Engineer: A methionine on a helix stands out at this site on the bacterial addiction module toxin RelE.

The target sequence is: MRIVETPVFSRRVAELLSDDEYRVLQLRLLHSPETGRVIVRTGGARKVRWALPRTGKSRGVRVIYYYAAADGVIYMLAAYAKTEQRDLTSSQKNALRMIIAGFVGLTGLASRLDTVSRANLHA

The starting antibody Fv is: VH: EVQLVQSGAEVKKPGSSVKVSCKASGGGFSSYLYSWVRQAPGQGLEWMGGIIPITGITNYAQKFQGRVTITADESTSTAYMELSSLRSEDTAVYYCARAEPLNFALDSWGQGTLVTVSS VL: NFMLTQPHSVSESPGKTVTISCTRSSGSIGSENVYWYQQRPGSAPTTVIYRNSFRPSGVPDRFSGSIDSSSNSASLTISGLKTEDEADYYCQSHDLSDVSYVFGGGTKLTVL

The predicted pose of the binder on its target:
């Protein structure tokens, strides 16, 4: 099982979560890749709400990913603060469906993305 | 910073075709959305269509359906727009523009390509 | 299918506040995000507001965006108006049926 990040996701997650907070999320997804709820009409994108207590505060982060079970890959697609957006719009869901259809239909997709694998994160 | 560099101005006759290129710098070409937007002299912005290079899926404005073809070449990080059966009213500046997935804001625009259709 | 209607032109004096409206003809303005672009003469457009109300890095905080569901419209507000703000402004949203971009007709802002 490995995690593959899009360049957009890598930038956003670095803005929203510390390295340690993101490591906890990565470990959760590696052990339980179906943790996030499936977003209807996206072809299998999942959303997980990620809030970690910090100095008595909770930060609401949403992470969108696709679990390619047959390939053993988790594609990290987007991250945003709950204050930026609550629900995905219909256009955003349609875009996810188109992107995920490409993952299902394209050989070598992970090699075509300019991303960093974090599959060596184990606790 | 990404830059979108388009091919040069073109003069075309009615009934012919034009193909405009848009070369992206900065990596990650396949993970972005590319749109083509035109602007006739003294007029507003008009979306023509777009492509998701990672899948090759295209989407065209109904007005241009059947006349426009948008493609992407990942090996050169270049998007293309071809408009066929040109008419004088197709005289415009043609822009390519890039958006991040799910953000949709057209954050990077090419310099524009003037296409003049004269009889 | 919907249209975004903007006033053809607006004008105001330096230092004042101007608001440019963007009215959606059918469906809710709030169902999709609204974006605003500035275009100076001879130049490509640049984004000044995304996702209804956010500013890209480098856009002055005197630019603000808002949504009004009661009038089914979006607004771009520019306070402390400067002569450099003289430009064409376009609102933009998306059609639900596909990832289609819909632009308003544009508003010419003149700073007197």
């Amino acid at each position: 099982m490995r995690i593959v990040e899009t360049p957009v996701f890598s930038r956003r997650v670095a803005e929203l979560l510390s390295d340690d907070e993101y490591r906890v999320l990565q470990l959760r997804l590696l052990h339980s890749p179906e943790t996030g709820r499936v977003i209807v009409r996206t072809g299998g994108a999942r959303k997980v709400r990620w809030a970690l207590p910090r100095t008595g505060k909770s930060r609401g982060v949403r992470v969108i990913y696709y679990y390619a079970a047959a390939d053993g890959v988790i594609y990290m697609l987007a991250a945003y603060a709950k204050t930026e957006q609550r629900d995905l719009t219909s256009s955003q869901k349609n875009a996810l469906r188109m992107i995920i259809a490409g993952f299902v239909g394209l050989t070598g997709l992970a090699s075509r993305l300019d991303t960093v694998s974090r599959a060596n994160l184990h606790a | 910073e990404v830059q979108l560099v388009q091919s040069g101005a073109e003069v075309k006759k009615p009934g012919s075709s034009v193909k405009v290129s848009c070369k992206a710098s900065g990596g990650g070409f396949s993970s972005y959305l590319y749109s083509w937007v035109r602007q006739a002299p003294g007029q507003g912005l008009e979306w023509m269509g777009g492509i998701i290079p990672i899948t090759g899926i295209t989407n065209y404005a109904q007005k241009f359906q059947g006349r426009v073809t948008i493609t992407a070449d990942e090996s050169t990080s270049t998007a293309y727009m071809e408009l066929s059966s040109l008419r004088s009213e197709d005289t415009a500046v043609y822009y390519c523009a890039r958006a991040e997935p799910l953000n949709f804001a057209l954050d990077s625009w090419g310099q524009g390509t003037l296409v003049t259709v004269s009889s | 299918n919907f249209m975004l209607t903007q006033p053809h032109s607006v004008s105001e004096s330096p230092g004042k506040t101007v608001t440019i409206s963007c009215t959606r003809s059918s469906g809710s303005i709030g169902s999709e995000n609204v974006y605003w672009y500035q275009q100076r003469p001879g130049s490509a457009p640049t984004t000044v507001i995304y996702r209804n109300s956010f500013r890209p890095s480098g856009v002055p905080d005197r630019f603000s965006g808002s949504i009004d569901s009661s009038s089914n419209s979006a607004s771009l507000t520019i306070s402390g108006l400067k002569t450099e703000d003289e430009a064409d402004y376009y609102c933009q949203s998306h059609d639900l049926s596909d990832v289609s971009y819909v632009f308003g007709g544009g508003t010419k802002l003149t700073v007197l």

Numbering runs sequentially along each chain. How does the antibody sit?

Analyst: Every structure and outcome here, however plausible, is computed rather than measured. That methionine, target M98, touches heavy-chain I52 and I57 and light-chain V99. Heavy-chain L102 lies against target A78, Q92 and L96, while light-chain E32 hydrogen-bonds near the helix's start.

Engineer: So if I introduce light-chain E32->D, does binding go down?

Analyst: Yes, it's predicted to drop sharply. This CDR-L1 glutamate hydrogen-bonds to target T89 and S91 and to the backbone of S90 and S91. Aspartate, a carbon shorter, may struggle to reach them all, but the variant has no reliable pose to inspect. The start remains the working design.

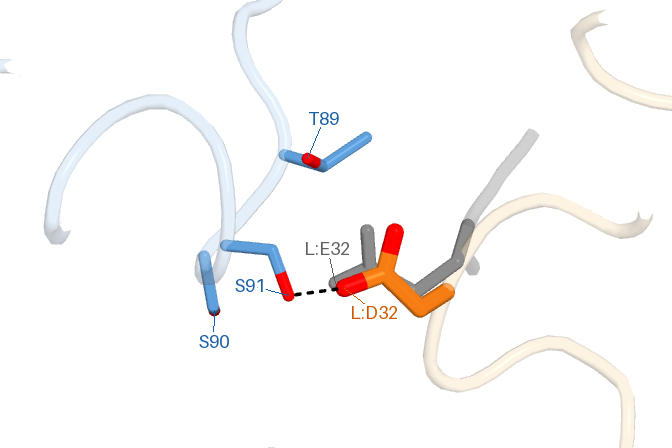
Light-chain E32->D beside target T89, S90 and S91, with the old side chain gray, the new one orange and target residues blue. In every panel, a dashed line is a polar contact in that particular model; only those that persist from model to model count as bonds in the text.

Engineer: Would light-chain V99->K hurt how this binder sticks to the target?

Analyst: Yes, it's predicted to hurt badly. The CDR-L3 valine rests against target A95 and M98. The lysine variant can't be placed with confidence, though a charge plausibly suits that nonpolar patch poorly. Valine stays.

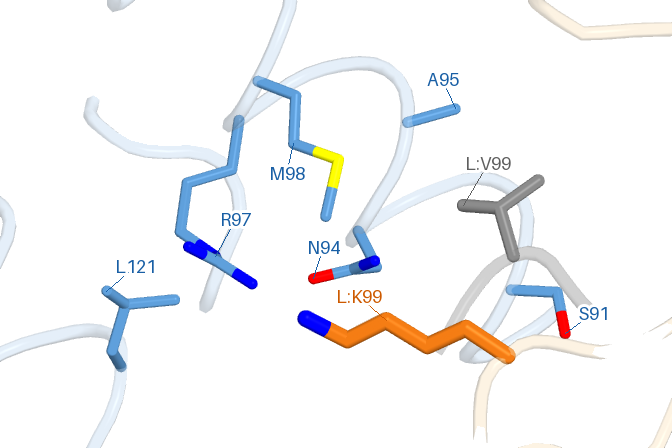
Light-chain V99->K with target N94, A95, R97 and M98.

Engineer: Is heavy-chain T55->S worth synthesizing if my goal is tighter binding?

Analyst: Yes, likely worth it: the predicted gain is large. In CDR-H2, threonine leans on target G102, whereas serine hydrogen-bonds to the backbone of target M98. Shedding the methyl may let the hydroxyl settle there. Elsewhere, light-chain R51 gains a salt bridge to target E84, and light-chain S97 a backbone hydrogen bond to target N94. The working design takes this mutation.

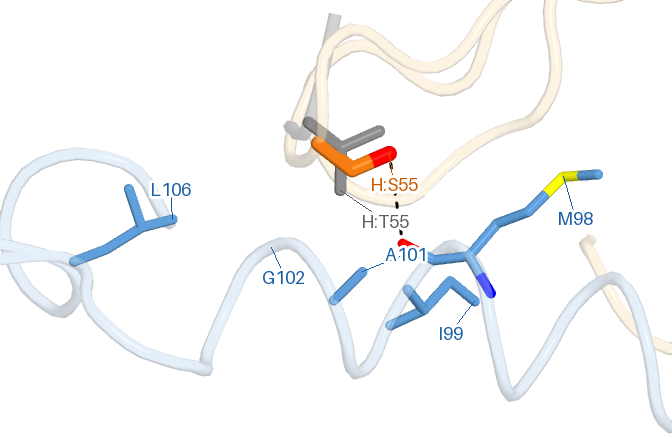
Heavy-chain T55->S near target M98, A101 and G102.

Engineer: Could heavy-chain L102->S give the binder a tighter hold?

Analyst: No, a much looser hold is expected. This CDR-H3 leucine nestles among target A78, Q92 and L96, with a backbone hydrogen bond to Q92. No dependable pose emerges with serine, which is probably too small and polar to fill that space. Leucine stays.

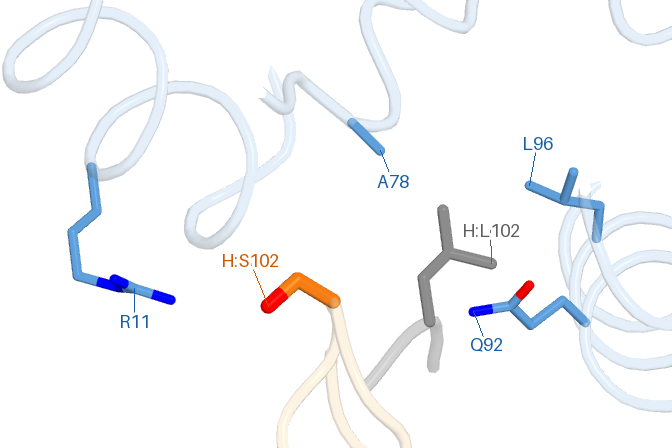
Heavy-chain L102->S, laid onto the earlier design's pose, with target A78, Q92 and L96.

Engineer: If I introduce heavy-chain G28->T, does binding go down?

Analyst: No, predicted binding holds steady. This CDR-H1 position trades a backbone hydrogen bond to target D114 for packing against target P7. Heavy-chain I54 loses contacts with target L109 and R112, and heavy-chain E74 stops packing against R112. Gains and losses may cancel, and glycine remains.

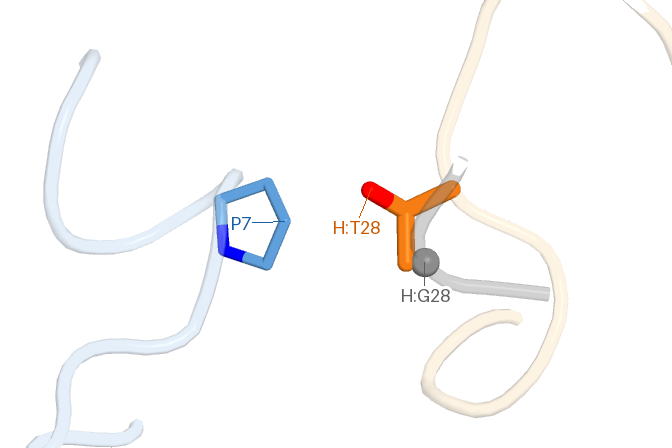
Heavy-chain G28->T beside target P7, with the old binder laid onto the new pose.

Engineer: Would light-chain L96->S hurt how it sticks?

Analyst: No, it's predicted to help, actually. The CDR-L3 leucine only grazes target S90 and N94, while serine makes a backbone hydrogen bond to N94. A small polar residue may suit a spot where leucine buries little. Although heavy-chain I54 loses a backbone hydrogen bond to target R112, this step becomes the working design.

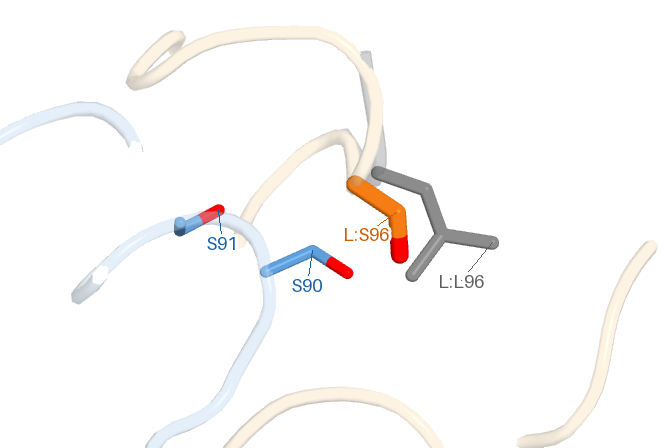
Light-chain L96->S near target S90 and S91.

Engineer: On this background, is light-chain E32->D worth synthesizing for tighter binding?

Analyst: No, it's predicted to bind worse. Aspartate keeps a hydrogen bond to target S91, but loses the one to its backbone and merely rests against target T89. Both steps at this position suggest that glutamate's reach matters, since the charge is the same. Glutamate stays.

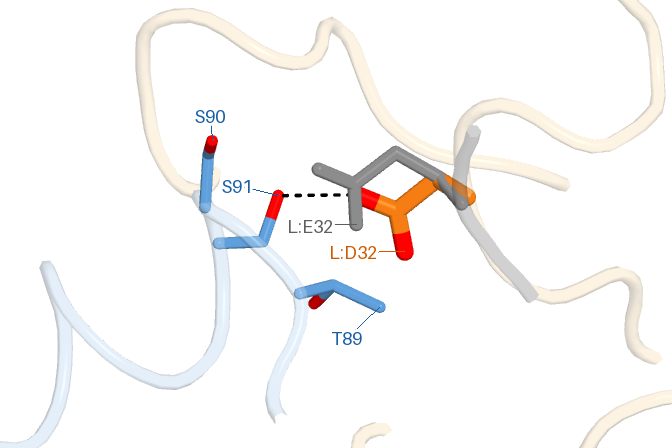
Light-chain E32->D with target T89, S90 and S91.

Engineer: Could heavy-chain S31->F tighten the hold?

Analyst: Yes, the modelled hold is tighter. Serine in CDR-H1 touches target T6. Phenylalanine keeps that contact and also reaches target F103, probably burying more nonpolar surface between the rings. Heavy-chain S55 picks up packing against target A101 as well. The mutation is carried forward.

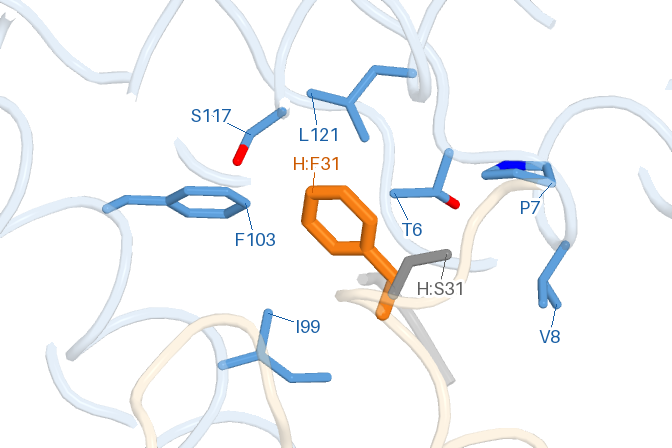
Heavy-chain S31->F among target T6, P7 and F103.

Engineer: So if I introduce light-chain F54->K, does binding drop?

Analyst: No, it's expected to stay level. The CDR-L2 phenylalanine lies against target E84, which lysine hardly reaches. Opposite charges might attract, but no salt bridge appears. The working design is unchanged.

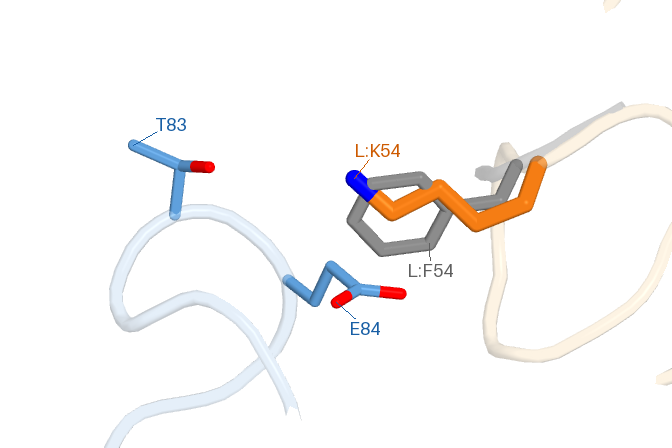
Light-chain F54->K beside target T83 and E84.

Engineer: Would heavy-chain I52->A + heavy-chain F104->L + light-chain F54->Y hurt binding?

Analyst: No, together they're predicted to help. Heavy-chain A52 keeps target M98 but gives up I99. Heavy-chain L104, in CDR-H3, keeps target S91 and Q92 but gives up A95. Light-chain Y54 only brushes target T83 and E84, where phenylalanine packs against E84.

Meanwhile, heavy-chain L33 gains target A95, and heavy-chain L102 gains target Y80 and L88. Smaller side chains may let their neighbours seat more closely, but no single mutation can take the credit. All three enter the working design.

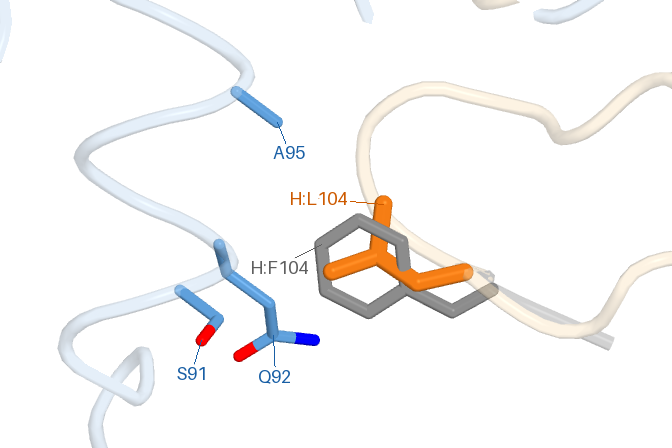
Heavy-chain F104->L with target S91, Q92 and A95.

Engineer: Is the light-chain R51->K variant worth making for tighter binding?

Analyst: Probably not; computed binding looks unchanged. In the working design, this CDR-L2 arginine hydrogen-bonds to target Q85, whereas lysine just skims target Q85 and Q92. That bond seems to contribute little, perhaps because water can replace it. Arginine remains.

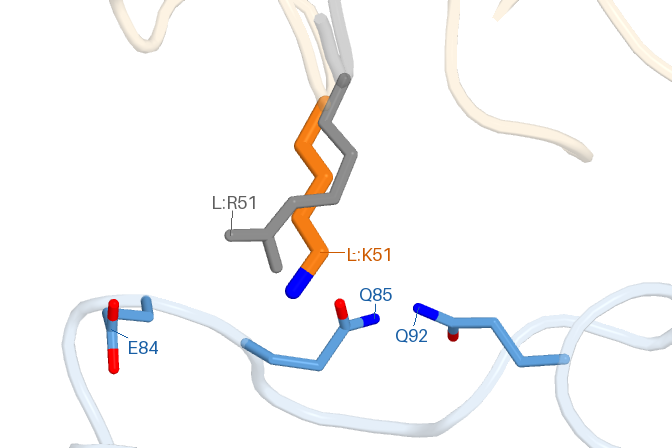
Light-chain R51->K near target E84, Q85 and Q92.

Engineer: Could heavy-chain S55->K give a tighter hold?

Analyst: No, the predicted hold is looser. Serine's bond to the target M98 backbone and its contact with A101 give way to packing against target G102 and a hydrogen bond to the target V104 backbone. Light-chain S96 gains a backbone bond to target N94, but heavy-chain I54 loses target I99. Since serine also beats threonine, a compact residue seems to fit best against this helix. Serine stays.

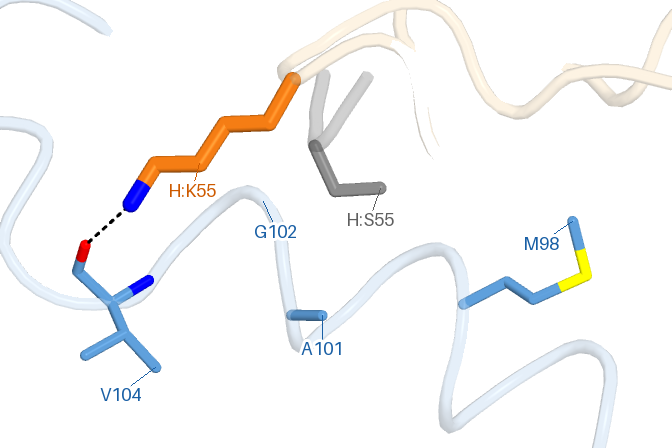
Heavy-chain S55->K with target M98, A101, G102 and V104.

Engineer: If I introduce heavy-chain S30->F + A52->F + L104->H, does binding go down?

Analyst: Yes, predicted binding falls steeply. Heavy-chain position 30 swaps a faint touch on target I99 for one on target L106. Heavy-chain F52 adds target A95 and I99 to M98, and heavy-chain H104 meets target S91 and Q92 as leucine does.

Heavy-chain L33 loses target A95, and heavy-chain L102 loses target Y80. Light-chain D95 loses a backbone bond to target S91, while light-chain S96 gains one to target N94. Added bulk may displace neighbours, though the mutations' effects can't be separated. None is kept.

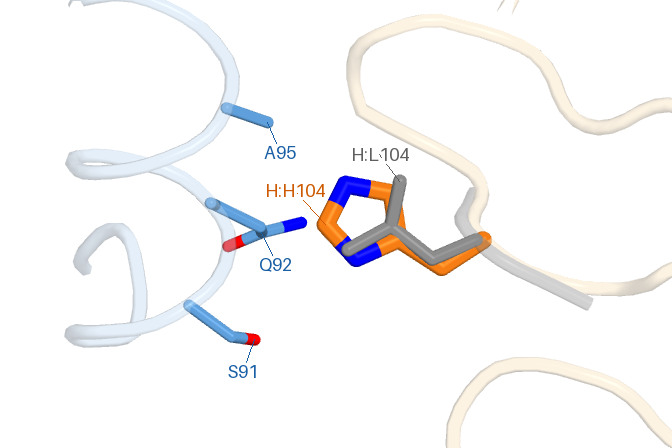
Heavy-chain L104->H beside target S91, Q92 and A95.

Engineer: Would heavy-chain G28->Q hurt how it sticks?

Analyst: No, the prediction shows no real effect. Glycine scarcely meets target P7, and glutamine packs against it. As with threonine, touching that proline brings no evident benefit, so glycine stays.

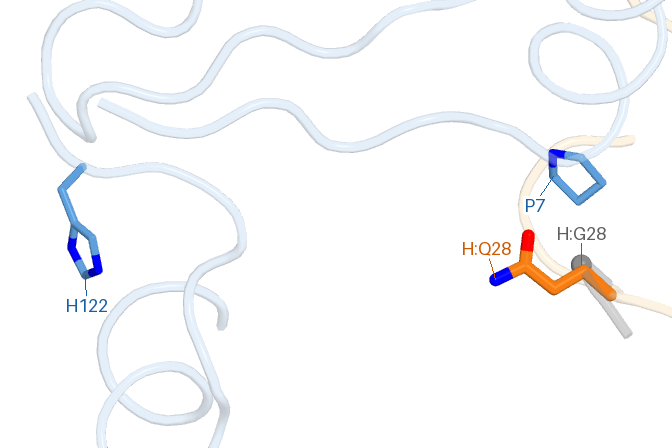
Heavy-chain G28->Q with target P7 and H122.

Engineer: Is heavy-chain E100->D worth synthesizing for a tighter binder?

Analyst: Probably not; predicted binding is about the same. Both CDR-H3 acids touch target V8, but aspartate lacks the salt bridge to target R11. Heavy-chain P101 gains target A95, while heavy-chain L102 loses target L88 and L96. The contacts don't explain why these losses are tolerated. Glutamate remains.

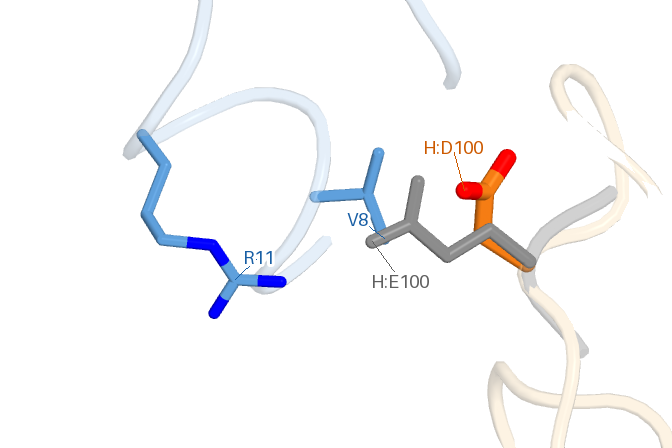
Heavy-chain E100->D near target V8 and R11.

Engineer: Could heavy-chain I54->A give the binder a tighter hold?

Analyst: No, the modelled hold stays similar. The CDR-H2 isoleucine sits against target I99, G102 and F103, while alanine only grazes those and target L109. That packing appears dispensable here, but the working design keeps isoleucine.

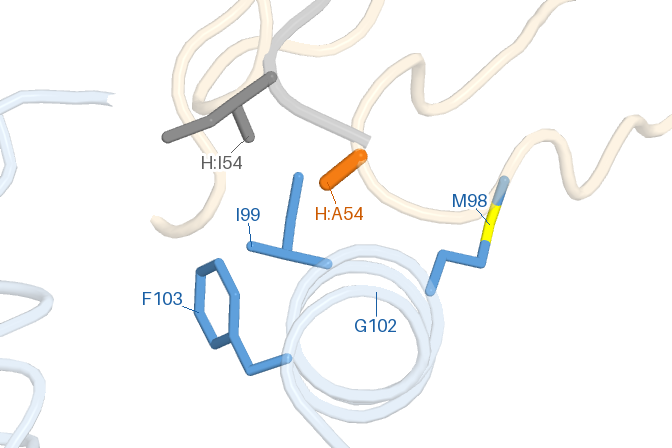
Heavy-chain I54->A among target I99, G102 and F103.

Engineer: Which design comes out best overall?

Analyst: The one carrying heavy-chain S31->F + I52->A + T55->S + F104->L and light-chain F54->Y + L96->S. It's predicted to bind far better than the start, with a confidently modelled interface.

Its sequence is: VH: EVQLVQSGAEVKKPGSSVKVSCKASGGGFSFYLYSWVRQAPGQGLEWMGGIAPISGITNYAQKFQGRVTITADESTSTAYMELSSLRSEDTAVYYCARAEPLNLALDSWGQGTLVTVSS VL: NFMLTQPHSVSESPGKTVTISCTRSSGSIGSENVYWYQQRPGSAPTTVIYRNSYRPSGVPDRFSGSIDSSSNSASLTISGLKTEDEADYYCQSHDSSDVSYVFGGGTKLTVL

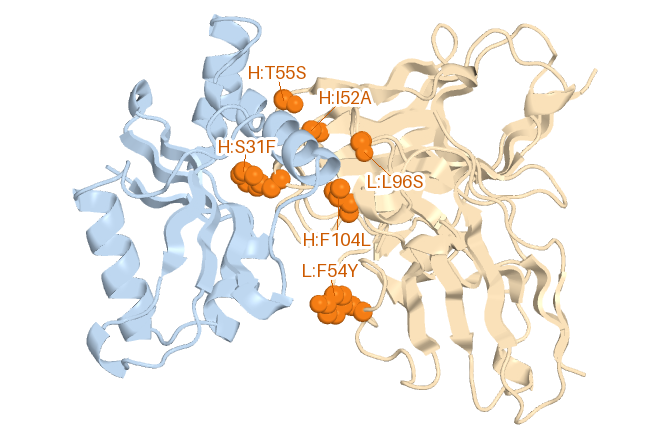
The whole final complex, with the target pale blue, the binder pale orange and side chains that differ from the start as orange spheres.

Engineer: So what does this target want from a binder?

Analyst: The predictions favor nonpolar packing flanked by well-placed hydrogen bonds. That means leucine at heavy-chain 102 against target A78, Y80, L88 and L96, valine at light-chain 99 against target A95 and M98, and phenylalanine at heavy-chain 31 reaching target F103. The preferred polar residues are a long acid at light-chain 32 for target T89 and S91, a small serine at heavy-chain 55 for the target M98 backbone, and serine at light-chain 96. Smaller residues at heavy-chain 52 and 104 are supported only as a set with light-chain Y54.

The predictions argue against shortening light-chain E32, putting serine at heavy-chain 102, placing lysine at light-chain 99 or heavy-chain 55, or adding rings at heavy-chain 30, 52 and 104 together.